A minibinder against a cyanobacterial nucleotidyl transferase domain

Our starting design was a 91-residue minibinder that rested its second and third helices against a largely helical patch of its target, a polymerase nucleotidyl transferase domain-containing protein from Cyanobacteriota.

Target sequence: MRLDDLLAQAPRIREIATAHGASNVAAFGSVARDQAGADSDLDLLVDLPPRTGLLERIALKLALEDTLHCRVDLIRRRNLKPAVLAFAERDAIPL

Starting binder sequence: PKMLKKLSKKDRRILITALELPKRPGAPSADGIIELLRFMGQLGAENPGIDKEELREVMTSSAKEAFRTQGYTEEQKQRIRAALEEQLAAQ

Modelled complex:
Amino acid sequence: MRLDDLLAQAPRIREIATAHGASNVAAFGSVARDQAGADSDLDLLVDLPPRTGLLERIALKLALEDTLHCRVDLIRRRNLKPAVLAFAERDAIPL
Amino acid sequence: PKMLKKLSKKDRRILITALELPKRPGAPSADGIIELLRFMGQLGAENPGIDKEELREVMTSSAKEAFRTQGYTEEQKQRIRAALEEQLAAQ
């Protein structure tokens, strides 16, 4: 997925994320650097409420994949150690 | 697993996704594994054509893989084992 294509989809991504209780969605990794190949995953940083269950996170992942037609890797900010989060945020592009 | 062919497309996608998630830090949590085990138990109850022995094997291997890949405390492991035993007994 090209970065420009991702940014054009940002309102849809935000809508889907909000519908599943997610906020502060940002792309990072190869798509955010506009270096993604055809088979690259879309890496997304998200905030989710602390009690969000596994099945609910999977439902969000699948809803995004169905809309964007690429694999989505959801990474919750609360699951990352501060140093790892800071590294990921350096390349991140808010959606 | 041959049981995947007995599931609806929706349930199959959810289960496959859940079984592949342990490659990230903190995923799945202990609560997440317990939720997964209970979901598999529900699938067994809702789909009589599933081989119950295969279902038990998938449940057991999922818990063991989680123990191998995640840094759970002994208390968390005990909670997961209890949930596994509950679901195995229900099959």
């Amino acid at each position: 997925m090209r970065l420009d294509d991702l940014l054009a989809q940002a309102p849809r991504i935000r809508e889907i994320a909000t519908a599943h209780g997610a906020s502060n969605v940002a792309a990072f990794g190869s798509v955010a650097r506009d270096q993604a190949g055809a088979d690259s995953d879309l890496d997304l940083l998200v905030d989710l409420p602390p009690r969000t269950g596994l099945l609910e996170r999977i439902a969000l992942k699948l809803a995004l994949e169905d809309t964007l037609h690429c694999r989505v890797d959801l990474i919750r900010r609360r699951n990352l150690k501060p140093a790892v989060l800071a590294f990921a945020e350096r390349d991140a592009i808010p959606l | 697993p041959k049981m995947l062919k007995k599931l609806s497309k929706k349930d199959r996608r959810i289960l496959i996704t859940a079984l592949e998630l342990p490659k990230r830090p903190g995923a799945p949590s202990a609560d997440g594994i317990i939720e997964l085990l209970r979901f598999m138990g529900q699938l067994g109850a809702e789909n009589p054509g599933i081989d119950k022995e295969e279902l038990r094997e998938v449940m057991t291997s999922s818990a063991k893989e989680a123990f191998r890949t995640q840094g759970y405390t002994e208390e968390q492991k005990q909670r997961i084992r209890a949930a596994l035993e509950e679901q195995l007994a229900a099959q």

Along the binder's second helix, Ile14, Thr17 and Leu21 gathered around the target's Ile58, with Thr17 also reaching Lys61. Nearby, Arg13 lay against target Leu62 and formed a salt bridge with Asp66. From the third helix, Phe39 met target Leu55, while Glu35 nestled against Gly53, Leu54 and Leu55 and hydrogen-bonded to the backbone of both leucines.

Every structure here, and every gain or loss of binding, was computed rather than measured. Each step was made on the baseline, the best design up to that point, and compared with it.

Step 1. The changes were R13D+I14Y, and the binder's predicted hold on the target was looser. Arg13 had paired with target Asp66, and Ile14 had leaned on Ile58. Aspartate would set like charges side by side, and tyrosine might crowd the hydrophobic contact. The variant could not be placed reliably, so both explanations remained inferences.

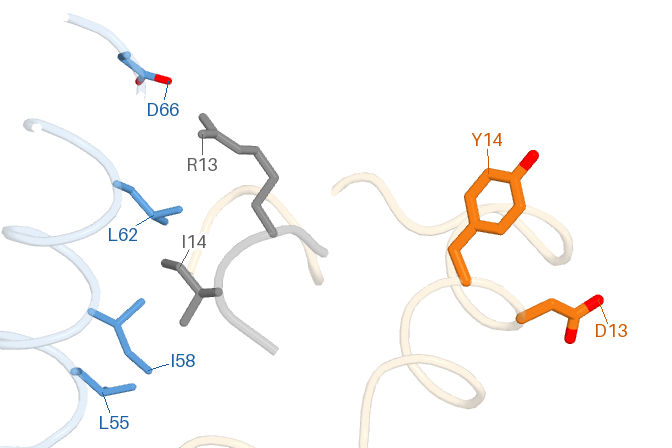
R13D+I14Y overlaid on the baseline pose near target Leu55, Ile58, Leu62 and Asp66, with old side chains gray, new ones orange and target residues blue. Dashes in these pictures mark polar contacts in a single prediction; a bond that most other predictions lack is treated as absent in the text.

Step 2. The R13Y+E35L variant showed reduced predicted binding. No dependable structure emerged, but tyrosine lacks the charge that Arg13 offered target Asp66, and a leucine side chain cannot accept the hydrogen bonds that Glu35 took from the target backbone. Either loss could have been responsible.

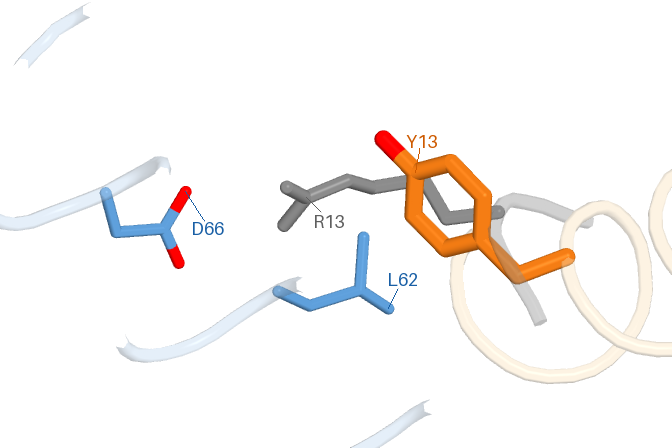
R13Y overlaid on the baseline pose beside target Leu62 and Asp66.

Step 3. Carrying R24N+F39K, the binder was expected to attach less firmly. Arg24, in a loop, had only grazed target Asp73, whereas Phe39 had rested on Leu55. The new arrangement was uncertain. Putting a charged lysine against that hydrophobic leucine seemed the likelier problem, although this step could not separate the two changes.

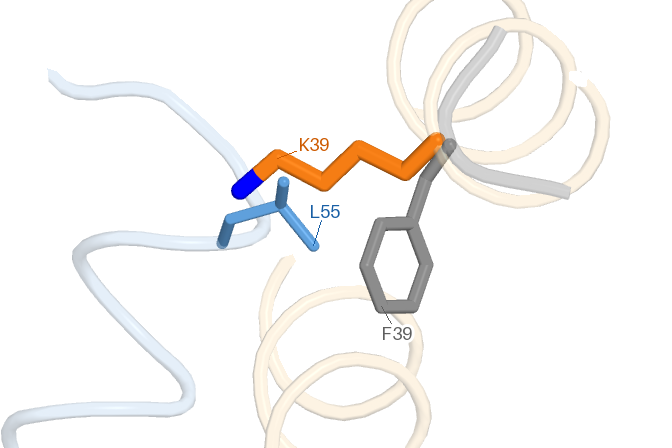
F39K superimposed on the baseline pose next to target Leu55.

Step 4. With A18L+S29D, the computed hold became looser. Ala18, on the second helix, had just brushed target Ile58, and the binder's loop residue Ser29 had no regular partner. Leucine may have been too bulky for the space an alanine occupied, but without a trustworthy pose the cause stayed open. The starting design remained the baseline.

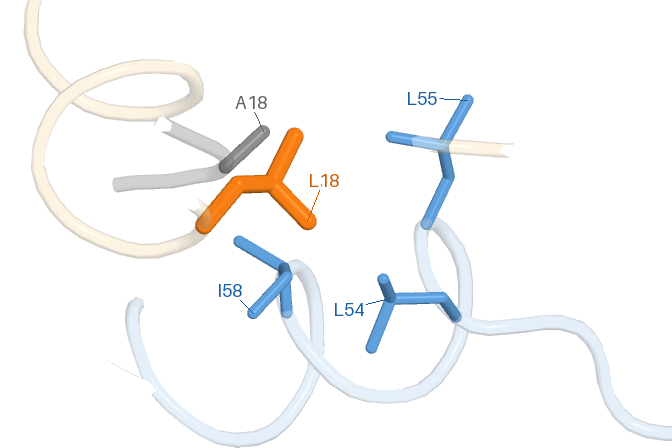
A18L with target Leu54, Leu55 and Ile58.

Step 5. The P28M variant showed improved predicted binding. Pro28 had sat in a binder loop without any lasting contact, and the methionine now reached target Leu54. Its longer, flexible, nonpolar side chain probably helped by covering some of that leucine's surface. P28M was carried forward into the baseline.

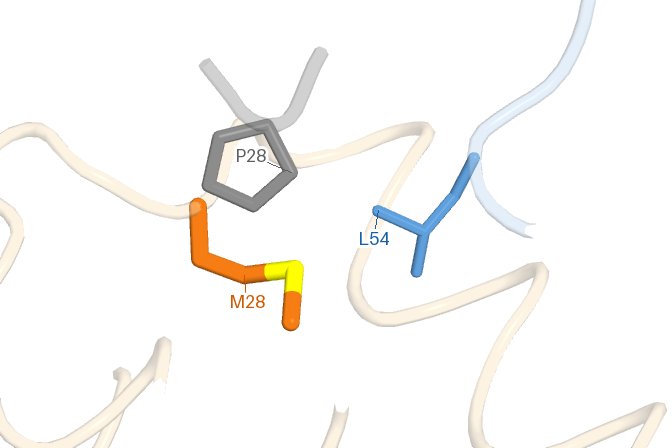
P28M beside target Leu54.

Step 6. Carrying R13K+G32L+E35I, the binder was predicted to attach far less firmly. Lysine preserved the charge that had faced target Asp66, but isoleucine could not reproduce Glu35's hydrogen bonds to the target backbone. Leucine also added bulk on the third helix, where Gly32 had skimmed target Leu54. With no reliable model of the complex, the blame could not be divided.

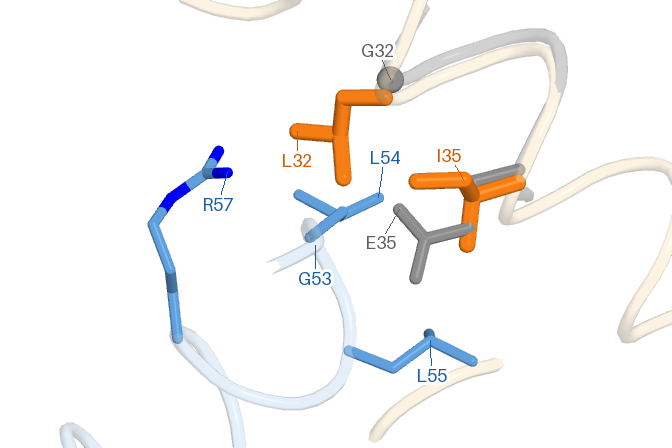
G32L+E35I overlaid on the baseline pose with target Gly53, Leu54, Leu55 and Arg57.

Step 7. The changes were R13L+E35I, and the modelled hold was far looser. Both replaced a charged side chain with a hydrophobic one, removing the groups that had bonded to target Asp66 and the backbone of Leu54 and Leu55. The variant's position was unresolved, but the result suggested that nonpolar bulk was a poor substitute for these polar contacts.

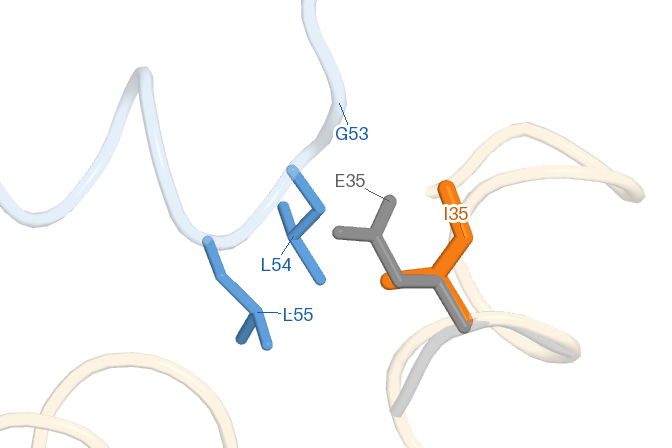
E35I placed on the baseline pose against target Gly53, Leu54 and Leu55.

Step 8. The F39L variant showed reduced computed binding. This single change isolated the binder's Phe39, which had lain against target Leu55. Leucine is hydrophobic too, so the size or flat face of the ring probably mattered, though no convincing pose was available to show how.

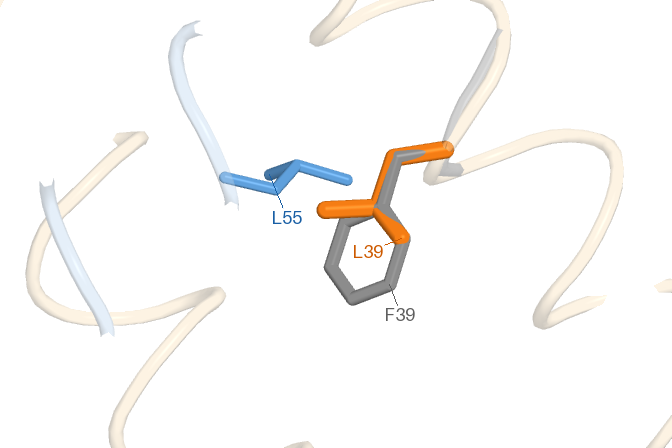
F39L overlaid on the baseline pose at target Leu55.

Step 9. Carrying I14K+G32D, the binder was expected to attach far more firmly. Where Gly32 had hardly met the target, Asp32 now pressed against Leu54 and formed a salt bridge with Arg57. Lys14 maintained the contact that isoleucine had made with target Ile58, presumably through its hydrocarbon stem, while Met28 lost its contact with target Leu54. The new charge pair was the most plausible source of the gain, although the changes arrived together. Both entered the baseline.

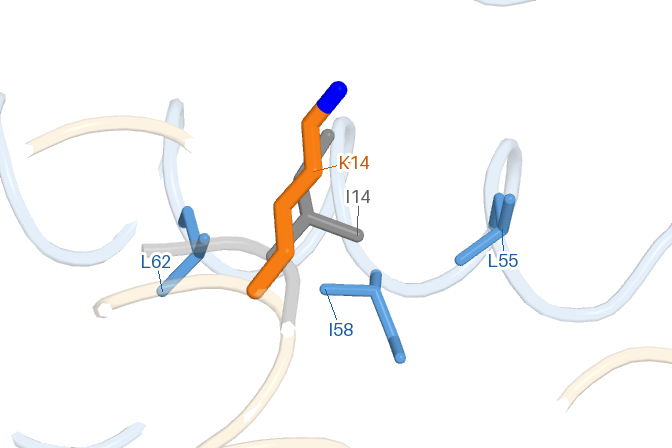
I14K among target Leu55, Ile58 and Leu62.

Step 10. The change was F39L again, on this new baseline, and the predicted hold was far looser. Leu39 still touched target Leu55, but the binder's Glu35 lost both its packing and its backbone hydrogen bond with that residue. New contacts did not compensate: Met28 and Leu36 met target Leu54, and the backbone of Ala27 hydrogen-bonded to target Arg57. The phenylalanine ring may therefore have helped seat the third helix so that Glu35 could engage fully.

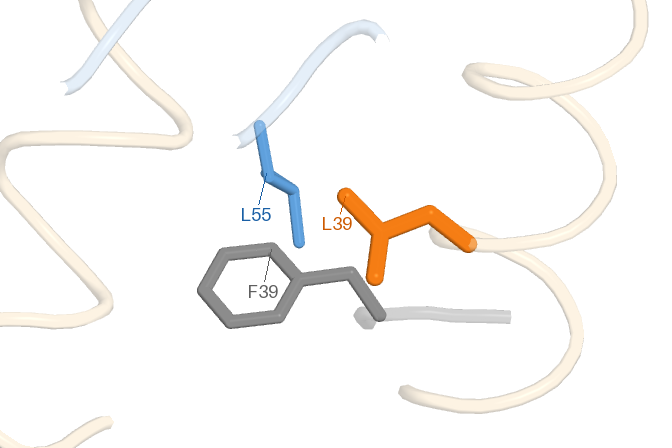
F39L next to target Leu55.

Step 11. The R13Q+D32N+E35N variant showed greatly reduced predicted binding. All three positions stayed polar but lost their charge. Neutral amides could not form the salt bridges to target Asp66 and Arg57, and Asn35 might have been too short to reach the target backbone as glutamate had. No clear pose resulted, but polarity alone appeared insufficient.

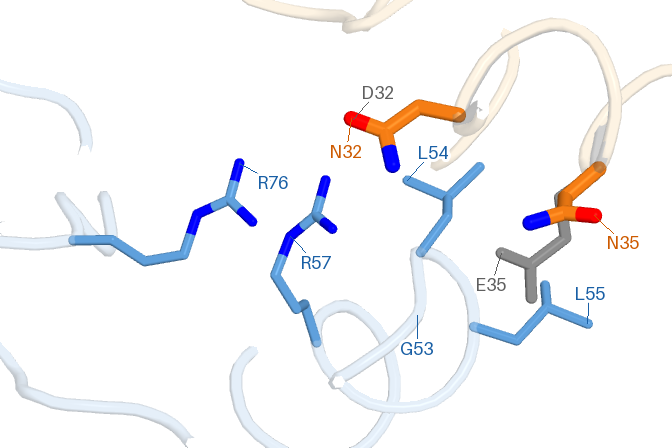
D32N+E35N superimposed on the baseline pose with target Gly53, Leu54, Leu55, Arg57 and Arg76.

Step 12. Carrying K14L+T17V+R24N, the binder was predicted to attach more firmly. Leu14 kept the contact with target Ile58 and extended it to Ala59. Val17 met target Ile58 and Lys61 just as threonine had, with a methyl group in place of the hydroxyl. Arg24 had by now formed a salt bridge with target Asp73, which Asn24 gave up without finding another partner. A more hydrophobic surface around Ile58 plausibly outweighed that loss, though no single change could claim the credit. All three joined the baseline.

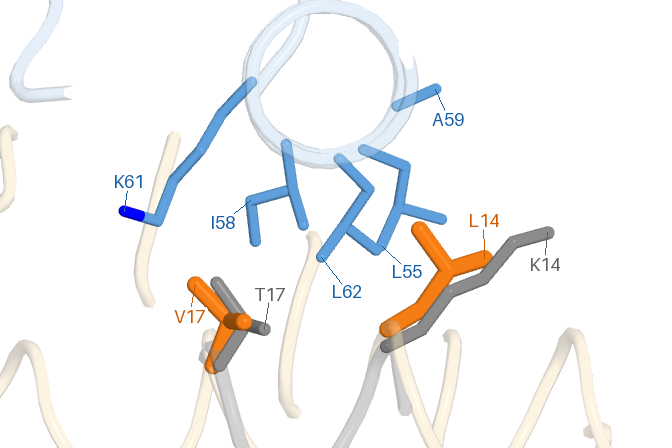
K14L+T17V with target Leu55, Ile58, Ala59, Lys61 and Leu62.

Step 13. With L14V+E35R+F39L, the computed hold became far looser. Valine shortened the side chain that had reached target Ile58 and Ala59, arginine reversed the charge facing the backbone of Leu54 and Leu55, and F39L had already been unfavorable alone. The binder's placement was too uncertain to show which mattered most.

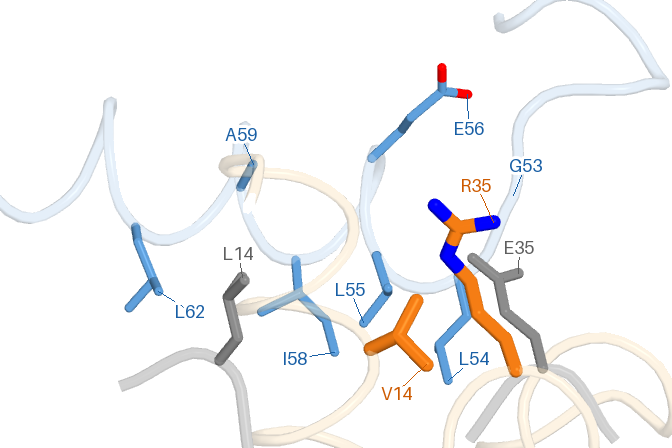
L14V+E35R overlaid on the baseline pose with target Gly53, Leu54, Leu55, Glu56, Ile58, Ala59 and Leu62.

Step 14. The R13K+D32N variant showed sharply reduced predicted binding. Lys13 retained the salt bridge with target Asp66 but no longer lay against Leu62, which the binder's Leu14 now touched. Asn32 stayed against target Leu54 but lost the salt bridge to Arg57. Since asparagine is nearly the same shape as aspartate, this fitted a need for negative charge at position 32, although the loss of arginine's packing could also have contributed.

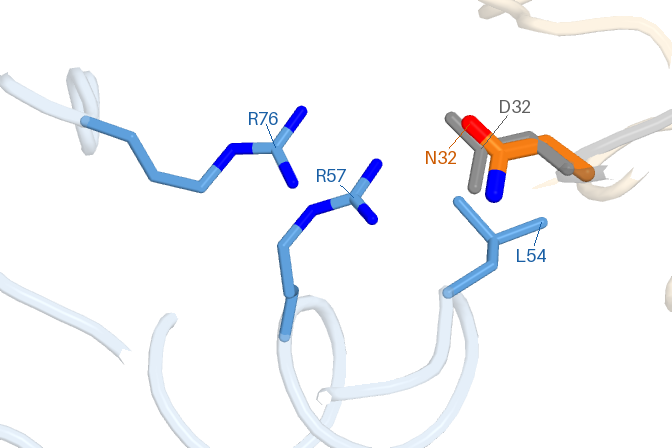
D32N near target Leu54, Arg57 and Arg76.

Step 15. Carrying L14I+I16E+V17A, the binder was expected to attach far less firmly. Leu14 and Val17 had both fitted against target Ile58, whereas Ile14 and Ala17 made only glancing contact with it and its neighbors. Binder position 16 had no consistent partner before or after, and Met28's return to target Leu54 did not rescue the variant. A differently branched side chain at 14 and a smaller one at 17 probably left the hydrophobic patch poorly covered.

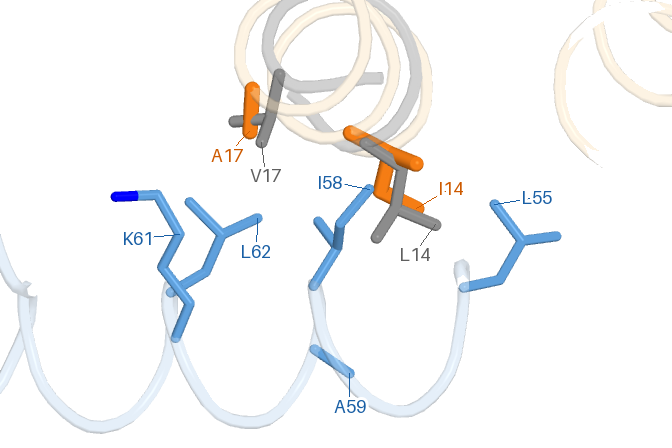
L14I+V17A facing target Leu55, Ile58, Ala59, Lys61 and Leu62.

Step 16. The changes were V17A+E35Q+F39V, and the modelled hold was far looser. Alanine and valine offered less surface where their predecessors had met target Ile58, Lys61 and Leu55. Glutamine kept Glu35's length but lacked its charge, probably making it a weaker partner for the target backbone. These were chemical inferences, since the complex could not be modelled with confidence.

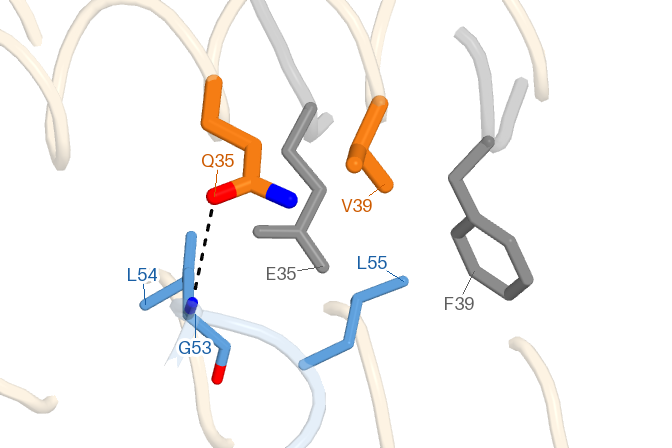
E35Q+F39V with target Gly53, Leu54 and Leu55.

The best design of the series was thus the baseline from step 12, which differed from the start by I14L+T17V+R24N+P28M+G32D. Its predicted binding was far better than that of the starting design, and its interface was modelled with confidence.

Final binder sequence: PKMLKKLSKKDRRLLIVALELPKNPGAMSADDIIELLRFMGQLGAENPGIDKEELREVMTSSAKEAFRTQGYTEEQKQRIRAALEEQLAAQ

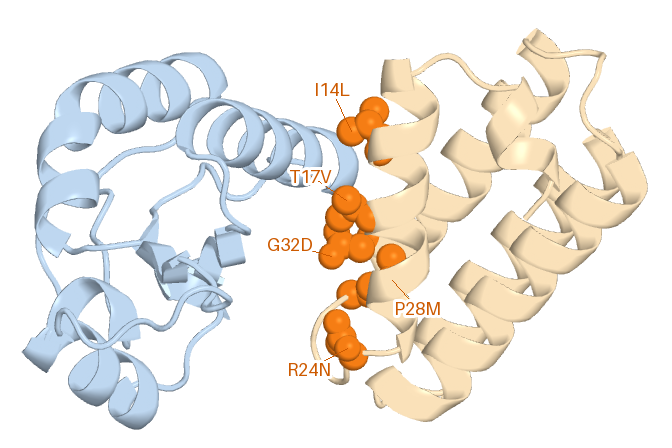
The whole final complex, with the target pale blue, the binder pale orange and the side chains that differ from the start as orange spheres.

So what did this target want from a binder? The predictions favored a close hydrophobic fit over its exposed helix. That meant leucine at binder position 14 and valine at 17, both against target Ile58, and phenylalanine at 39 against target Leu55. Methionine at 28 helped when introduced, but its contact with Leu54 was not a steady part of the final interface.

Around that core, the predictions favored three charged binder residues: Arg13 to pair with target Asp66 while covering Leu62, Asp32 to pair with target Arg57, and Glu35 to accept hydrogen bonds from the backbone of Leu54 and Leu55. Those leucines began a target helix, where free backbone NH groups generally suit a carboxylate. The evidence for these three came from combined changes, so their individual weights remained uncertain. The predictions argued against neutralizing or reversing those charges, against shrinking the side chains around Ile58 and, most directly, against trading the ring at position 39 for leucine.